Reading a designed interface on an aminomethyltransferase C-terminal domain

The target is an aminomethyltransferase C-terminal domain-containing protein from Echinostomatoidea, and the binder is a helical miniprotein of 85 residues. Structures and outcomes alike are model predictions here, not laboratory results.

Target sequence: MTNKASVKKKRVGLSGPSGPQARPGSKILCDASQEAVGEVTSGCLSPTLGHNIAMAYVRSDLASPGQNLQVEIRGKLFPYSVTALPFVPSHYVRRPKSK

Starting binder: SYNFSEAEEDFLEDMIGLMAMENGGDLERGRITPGMKRLALNFFNSQARDPELRRIARRLRRLFLRNPDRFMREIIRLRRRLFLQ

A model of the two together, with the target as the first chain:
């Protein structure tokens, strides 16, 4: 159960730097407050784009394309930003999966 | 035929999202590109510490390498079922 029971999360894409890959379970922090606001579900280096990309769930108020976030990887923080996934249905982490 | 489990579909759902980030236009048109194949292989080769995810990735990688074009056609069908009406 979350501390804010009405807060919803959205499934988003993230773009990050070269370097270590984000992994399932990597914590996502709000850039300004350092509050934990989401979790990575998968990540890998994009051979085409030349940098890391990831799928994640993040708090809905931080899910706008271009939003700056930080992803914790092996104790270090890396800058990531939200990329749109316009045709992907939203799946709430703590809500029923389908309606 | 590829009879994906729920866990395999969840794993592939993320791969499809990553492909859309790289080249959503070709994915929308159902066009299979070398870039999609490279991403798929990289995704399957990415290490997860979870043994179940590793097992899933190994099976899917084997299916992909056996016939990459057929595998990618099945991914496009799966995308339509999971992400569209």
């Amino acid at each position: 159960m979350t501390n804010k029971a009405s807060v919803k999360k959205k499934r988003v894409g993230l773009s990050g730097p070269s370097g270590p890959q984000a992994r399932p379970g990597s914590k996502i922090l709000c850039d300004a407050s350092q509050e934990a606001v989401g979790e990575v579900t998968s990540g890998c280096l994009s051979p085409t784009l030349g940098h890391n990309i990831a799928m994640a769930y993040v708090r809905s108020d931080l899910a706008s394309p271009g939003q700056n976030l930080q992803v914790e990887i092996r104790g270090k923080l890396f800058p990531y930003s939200v990329t749109a996934l316009p045709f992907v249905p939203s799946h709430y982490v703590r809500r029923p999966k389908s309606k | 035929s590829y009879n994906f489990s729920e866990a395999e579909e969840d794993f592939l759902e993320d791969m499809i999202g990553l492909m859309a980030m790289e080249n959503g236009g070709d994915l929308e048109r159902g066009r299979i590109t070398p870039g999609m194949k490279r991403l798929a292989l990289n995704f399957f080769n990415s290490q997860a510490r979870d043994p179940e995810l590793r097992r899933i990735a190994r099976r899917l990688r084997r299916l992909f390498l056996r016939n990459p074009d057929r595998f990618m056609r099945e991914i496009i069908r799966l995308r339509r079922r999971l992400f569209l009406q």

The site posed a mixed chemical problem. On the target's strands, positively charged R11 lay near polar T41 and S42, with nonpolar I53, A54 and M55 close by. Loops added P47, T48 and L49 on one side and P86, F87 and V88 on another. A binder therefore had to answer charge, polarity and grease within a small area. In the starting model, binder helix 1 did most of this: D14 met R11, T41 and S42, L18 and M21 covered nonpolar residues, and E22 faced S46 and T48. Helices 3 and 5 reached the loops. Each candidate below is compared with the parent, the best design so far.

1. The first candidate combined D to N at position 14 with L to A at position 84. In helix 1, D14 formed a salt bridge with target R11, hydrogen bonded to T41 and S42, and touched M55. L84, in a loop, had no steady target contact. Annotation for the pair: strongly affinity-reducing, as predicted, so the parent stayed. N14 kept a hydrogen bond to T41 but had no salt bridge. Losing the negative charge opposite R11 probably hurt.

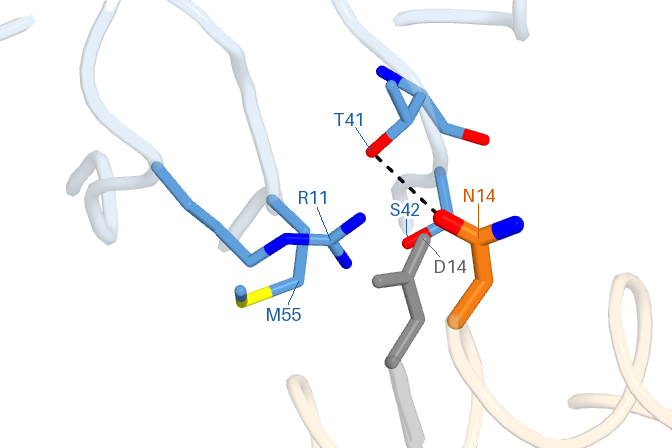
D to N at position 14, with the old side chain gray, the new one orange, and target residues R11, T41, S42 and M55 blue. Each close-up shows one of several predicted models, with close polar atoms joined by dashes; some don't hold up in repeat predictions, and the text doesn't count them.

2. Next came G to V at position 17, A to V at position 20 and F to Y at position 43. G17 only grazed target M55 and L85, A20 sat against F87, and F43 of helix 3 lay on S42. Versus the parent, this trio was predicted to bind worse, and it was dropped. V17 rested on M55, V20 moved from F87 to Y92, and Y43 touched S42 and C44. Several contacts were gained, so the contacts alone don't explain the loss.

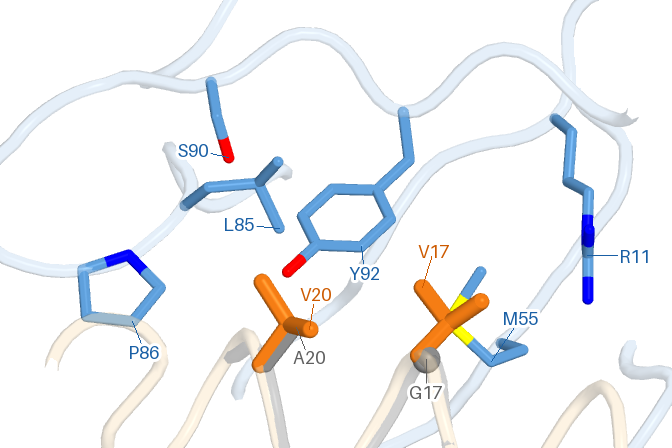
G to V at position 17 and A to V at position 20, near target residues R11, M55, L85, P86, S90 and Y92.

3. This candidate carried R to K at position 38 and R to L at position 81. R38, in helix 3, lay against target P47; R81, in helix 5, had no steady contact. The predicted effect on binding was favorable, and the pair became the new parent. K38 still covered P47, and L81 still touched nothing steadily. Elsewhere, binder D10 gained a salt bridge with R11 and a hydrogen bond to Y57, while N42 and F43 lost contacts. These contacts do not show which substitution helped.

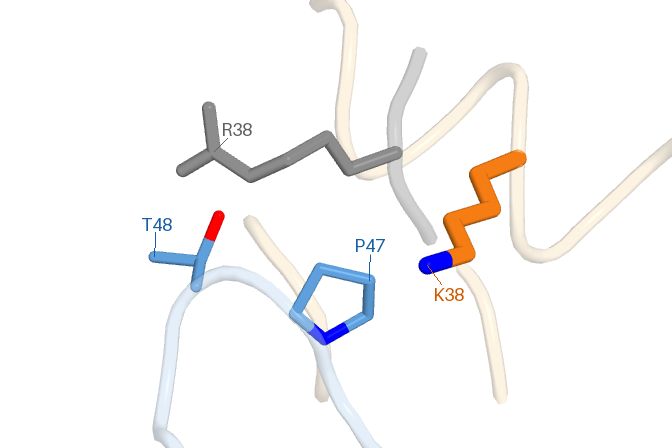
R to K at position 38, near target residues P47 and T48.

4. Here D became E at position 14 and R became F at position 79. D14 still held R11, T41 and S42; R79, in helix 5, lay on F87 and hydrogen bonded to its backbone. Seemingly, the variant's predicted affinity was much lower than the parent's, which was kept. E14 retained only the R11 salt bridge, F79 moved to Y92, and the binder shifted, losing the salt bridges of E9 and D10. Glutamate has the same charge but a longer side chain, which may have suited this spot poorly.

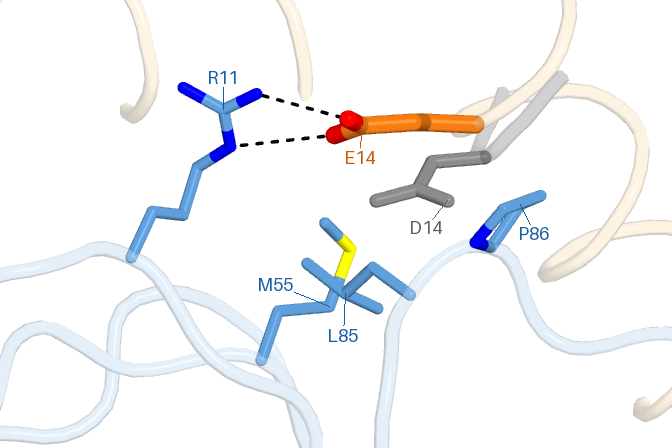
D to E at position 14, near target residues R11, M55, L85 and P86.

5. The substitutions were L to P at position 18 and E to D at position 28. L18 sat mid-helix 1 against target C44, I53, A54 and M55, and E28 of helix 2 touched F87. On the matter of this pair, predicted binding suffered badly, and the parent stood. The model could not place the variant reliably, so there are no new contacts to read. Proline disrupts helices, a likely contributor.

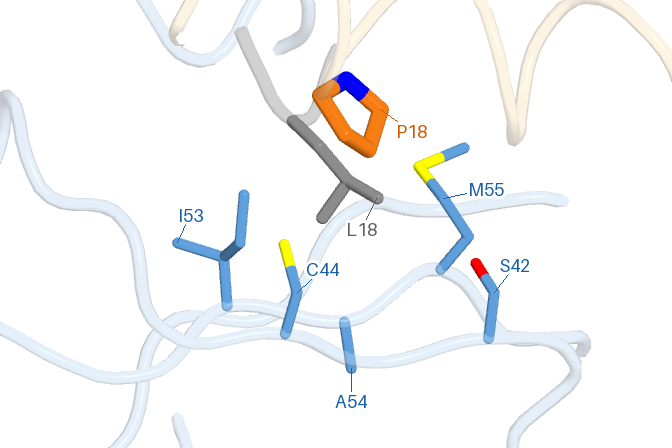
L to P at position 18, near target residues S42, C44, I53, A54 and M55.

6. Three changes came together: E to K at position 13, E to R at position 22 and I to Q at position 75. E13 formed salt bridges with target R11 and R94, E22 hydrogen bonded to S46 and T48, and I75 of helix 5 touched F87. Scored as a trio, the verdict was a large predicted loss; the parent remained. No trustworthy placement emerged. Putting a positive charge at position 13, facing two arginines, probably contributed.

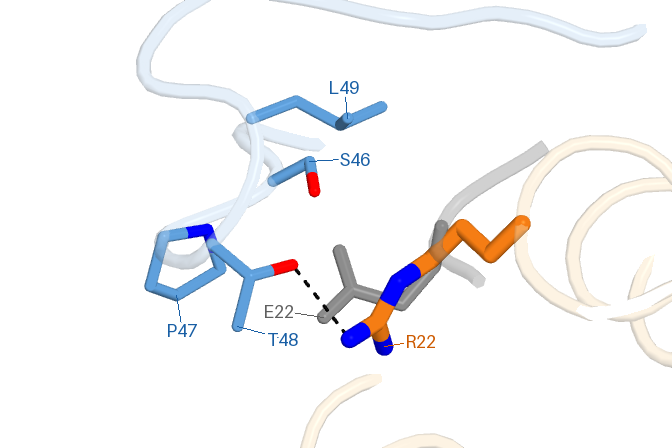
E to R at position 22, near target residues S46, P47, T48 and L49.

7. This candidate held E to R at position 6, L to V at position 18 and L to V at position 84. E6, early in helix 1, only grazed R94; L18 covered C44, I53, A54 and M55; L84 touched P89. Annotation for the trio: affinity-reducing, by prediction, so it was not carried forward. V18 kept I53 and M55 but lost C44 and A54, R6 lay on K97, and V84 lost P89. The smaller valine at position 18 probably covered less nonpolar surface.

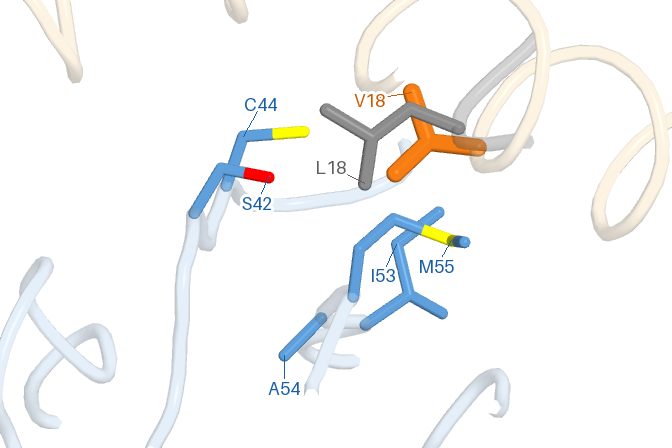
L to V at position 18, near target residues S42, C44, I53, A54 and M55.

8. L became H at position 27 and F became A at position 43. L27, in helix 2, rested on target F87, while F43 brushed S42. Versus the parent, the pair was predicted to bind far worse, and the parent was retained. H27 only skimmed F87, A43 made no steady contact, and the pose shifted, with the salt bridges of E9 and D10 gone. Histidine is more polar than leucine, so it was probably a poorer partner for F87.

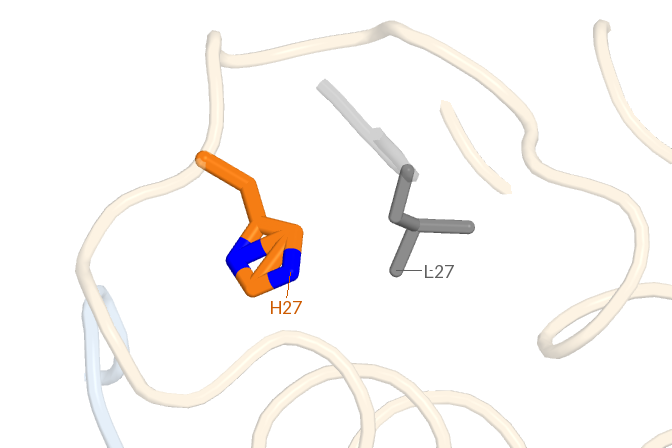
L to H at position 27, with no target residue close enough to be drawn.

9. The edits were E to Y at position 9 and G to S at position 35. E9, in helix 1, formed a salt bridge with target R94; G35, in helix 3, skirted P47 and T48. The predicted effect on binding was detrimental, leaving the parent in place. Y9 found no steady partner, S35 behaved much like the glycine, and in a shifted pose D10 lost its bonds to R11, R94 and Y57. Removing a negative charge near R94 is a plausible cause.

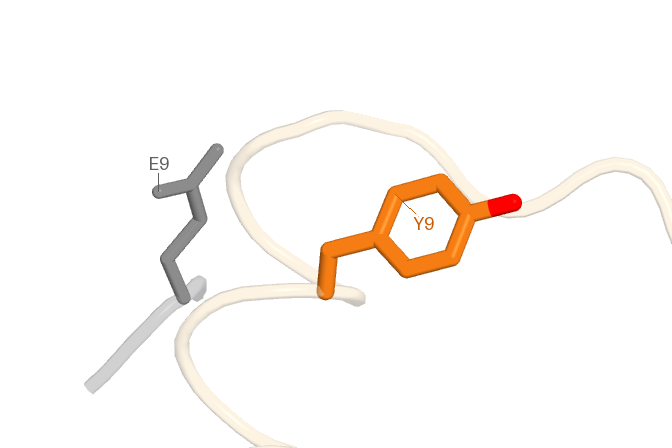
E to Y at position 9, with no target residue close enough to be drawn.

10. Position 9 changed again, now E to R, alongside L to K at position 39. E9 still paired with R94, and L39 of helix 3 lay on C44. Seemingly, this variant's predicted affinity was much lower than that of the parent, which was kept. Its placement was too uncertain to read contacts. An arginine at position 9 would be expected to repel R94 rather than attract it.

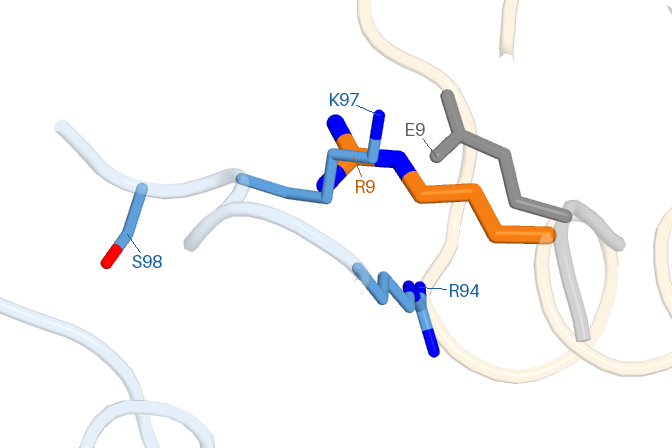
E to R at position 9, laid onto the parent's pose, near target residues R94, K97 and S98.

11. E to F at position 6, G to K at position 17 and L to I at position 27 were combined. E6 and G17 made only marginal contacts, with R94 and with M55 and L85 respectively; L27 rested on F87. On the matter of this trio, predicted binding suffered severely, and the parent held. F6 touched R95, I27 lost F87, and K17 reached M55 but brought its positive charge close to R11. That repulsion is one likely cost.

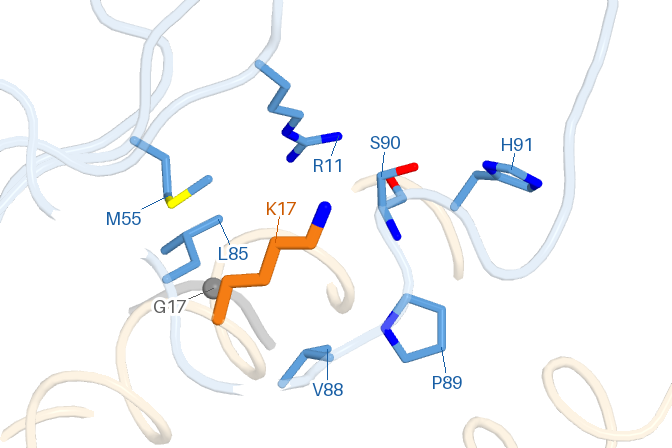
G to K at position 17, near target residues R11, M55, L85, V88, P89, S90 and H91.

12. This candidate joined E to H at position 6, D to Q at position 10 and L to Q at position 18. E6 grazed R94, D10 formed salt bridges with R11 and R94 and a hydrogen bond to Y57, and L18 covered C44, I53, A54 and M55. Scored together, the verdict was a predicted loss, so the parent stayed. H6 and Q10 had no steady contacts. Q18 gained a hydrogen bond to S42 but kept only I53 and M55 of its earlier partners. Neutral glutamine could not replace D10's salt bridges, probably part of the cost.

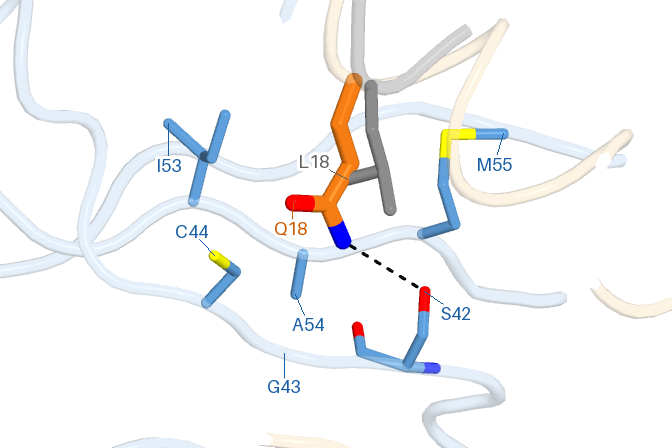
L to Q at position 18, near target residues S42, G43, C44, I53, A54 and M55.

13. D to N at position 14 returned with M to I at position 21 and L to H at position 84. D14 served R11, T41, S42 and M55; M21 covered G13, I53, M55, T83 and L85; L84 touched P89. Annotation for the set: strongly affinity-reducing, in the model's estimate, and the parent was unchanged. N14 hydrogen bonded to R11 and T41, I21 lost M55, and H84 moved to V93. A hydrogen bond probably made up poorly for the lost charge pairing with R11.

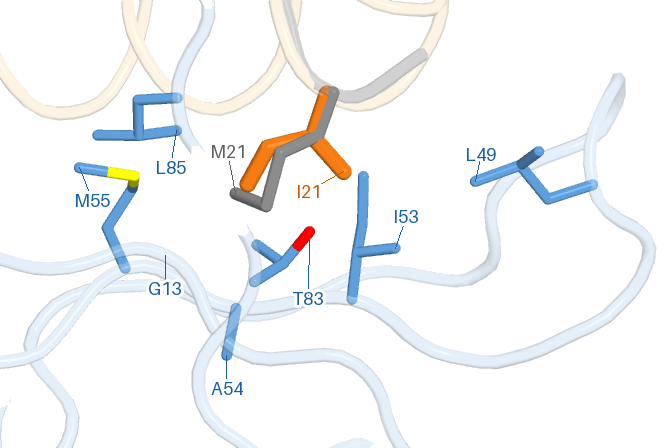
M to I at position 21, near target residues G13, L49, I53, A54, M55, T83 and L85.

14. Here were L to F at position 18, E to K at position 22 and L to Y at position 39. L18 lay over C44, I53, A54 and M55, E22 hydrogen bonded to S46 and T48, and L39 touched C44. Versus the parent, the trio was predicted to bind far worse and was discarded. Without a dependable pose, the cause stays open, though bulkier rings at positions 18 and 39 may have fitted badly.

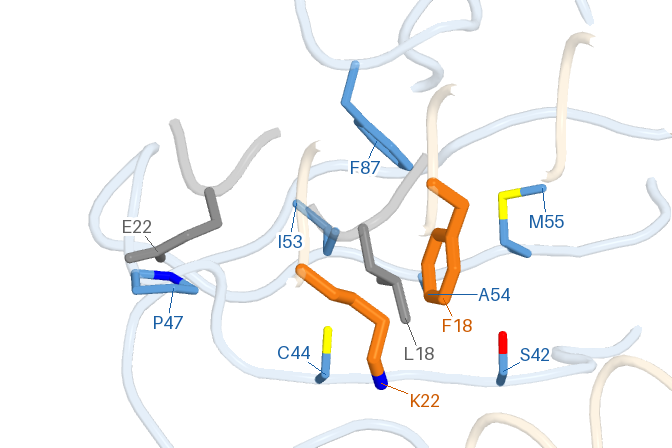
L to F at position 18 and E to K at position 22, near target residues S42, C44, P47, I53, A54, M55 and F87.

15. M to V at position 21 was paired with K to V at position 38. M21 reached G13, I53, M55, T83 and L85, and K38 lay on P47. The predicted effect on binding was severely detrimental; the parent survived. V21 touched L49, I53 and F87 instead, V38 lost P47, and the pose shifted. Both replacements are shorter, which probably explains some of the lost reach.

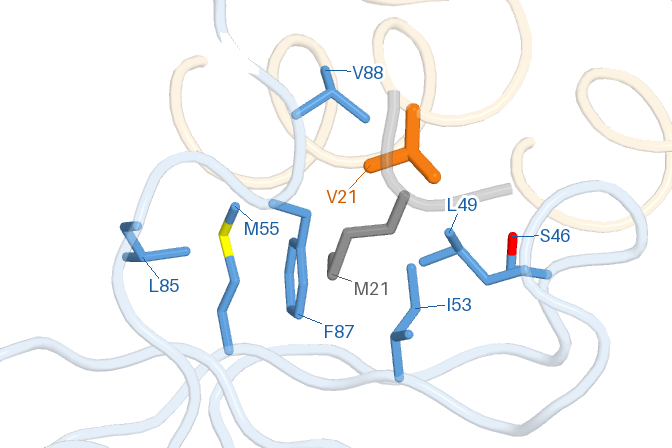
M to V at position 21, near target residues S46, L49, I53, M55, L85, F87 and V88.

16. Three helix 1 acids changed: E to V at position 9, D to A at position 10 and E to L at position 13. E9 paired with R94, while D10 and E13 each paired with R11 and R94. Seemingly, the variant's predicted affinity was lower than the parent's, which was kept. V9 and L13 touched Y92, L13 also hydrogen bonded to R11 through its own backbone, and A10 touched nothing steadily. The likely cost was the loss of negative charge facing the arginines.

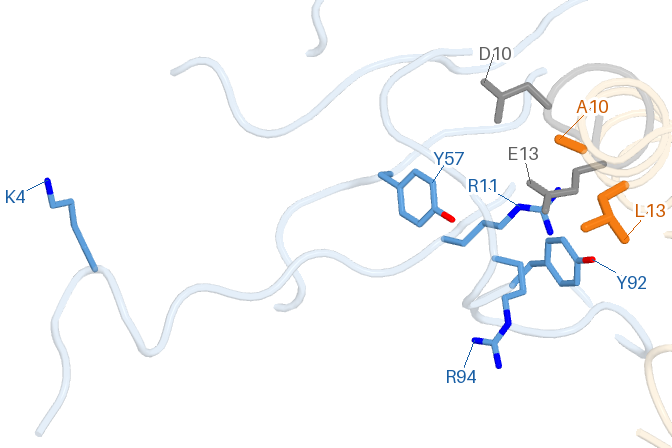
E to L at position 13 and D to A at position 10, near target residues K4, R11, Y57, Y92 and R94.

17. G to P at position 24, Q to M at position 47 and R to F at position 79 came together. G24, in helix 2, brushed P86; Q47, in helix 3, had no steady contact; R79 lay on F87 and hydrogen bonded to its backbone. On the matter of this trio, predicted binding improved, and it became the new parent. P24 met P86 and F87, M47 touched S42, G43 and P24 of the target, and F79 stayed on F87. D10's bonds to R11, R94 and Y57 disappeared as the pose shifted. More nonpolar contact probably helped, but the share of each substitution is unknown.

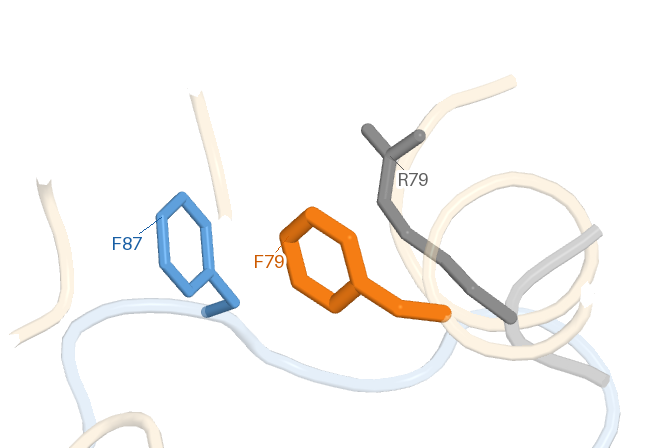
R to F at position 79, near target residue F87.

18. This candidate combined P to L at position 24, K to D at position 38 and F to I at position 43. Binder P24 covered P86 and F87, K38 lay on P47, and F43 touched S42 and C44. Scored as a set, the verdict was a large predicted loss, so the parent stood. L24 kept only P86, D38 lost P47, and I43 kept only C44. Short, charged aspartate was probably a poor cover for proline.

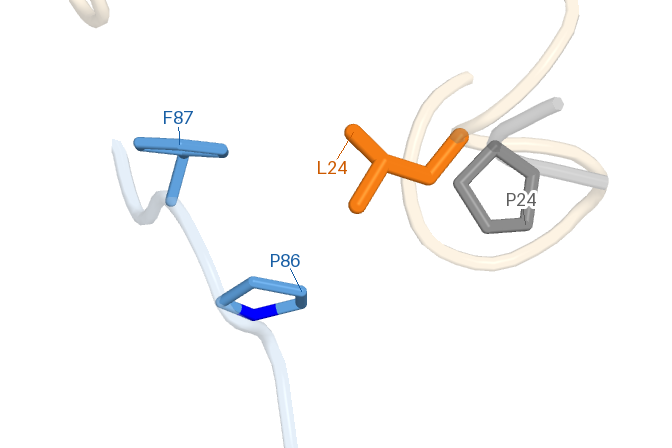
P to L at position 24, near target residues P86 and F87.

The best design overall was therefore candidate 17, which also carries the substitutions of candidate 3. It was predicted to bind far better than the starting binder.

Final binder: SYNFSEAEEDFLEDMIGLMAMENPGDLERGRITPGMKKLALNFFNSMARDPELRRIARRLRRLFLRNPDRFMREIIRLFRLLFLQ

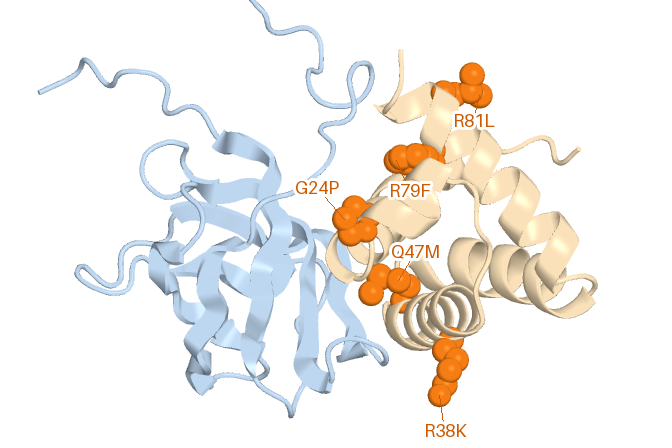
The whole final complex, with the target pale blue, the binder pale orange, and side chains that differ from the start shown as orange spheres.

What this target wants, as far as the predictions go, is a helix 1 that matches charge and grease in the right order. They favor aspartate at position 14, opposite R11: asparagine, tried twice, and glutamate all came with large predicted losses, though always in company. They favor leucine at position 18, over I53, A54 and M55, where proline, valine, glutamine and phenylalanine all appeared in losing sets. Methionine at position 21 likewise outlasted isoleucine and valine, and glutamate at position 22, near S46 and T48, outlasted lysine and arginine.

The acids at positions 9, 10 and 13 deserve more caution. Replacing them always accompanied a loss, yet the best design gave up D10's bonds to the target. Negative charge near R11 and R94 looks helpful, but not every such pairing seems essential. Adding positive charge there is best avoided.

Around the loops, the predictions favor nonpolar side chains: leucine at position 27, proline at 24 and phenylalanine at 79 near P86 and F87, and methionine at 47 near P24, S42 and G43. Phenylalanine at 79 also appeared in a losing pair, so its value may depend on its surroundings. At position 38, arginine and lysine both covered P47, whereas valine and aspartate did not. Phenylalanine at position 43 outlasted tyrosine, alanine and isoleucine. Since every candidate changed more than one residue, these preferences are best taken as starting hypotheses, to be tested one substitution at a time.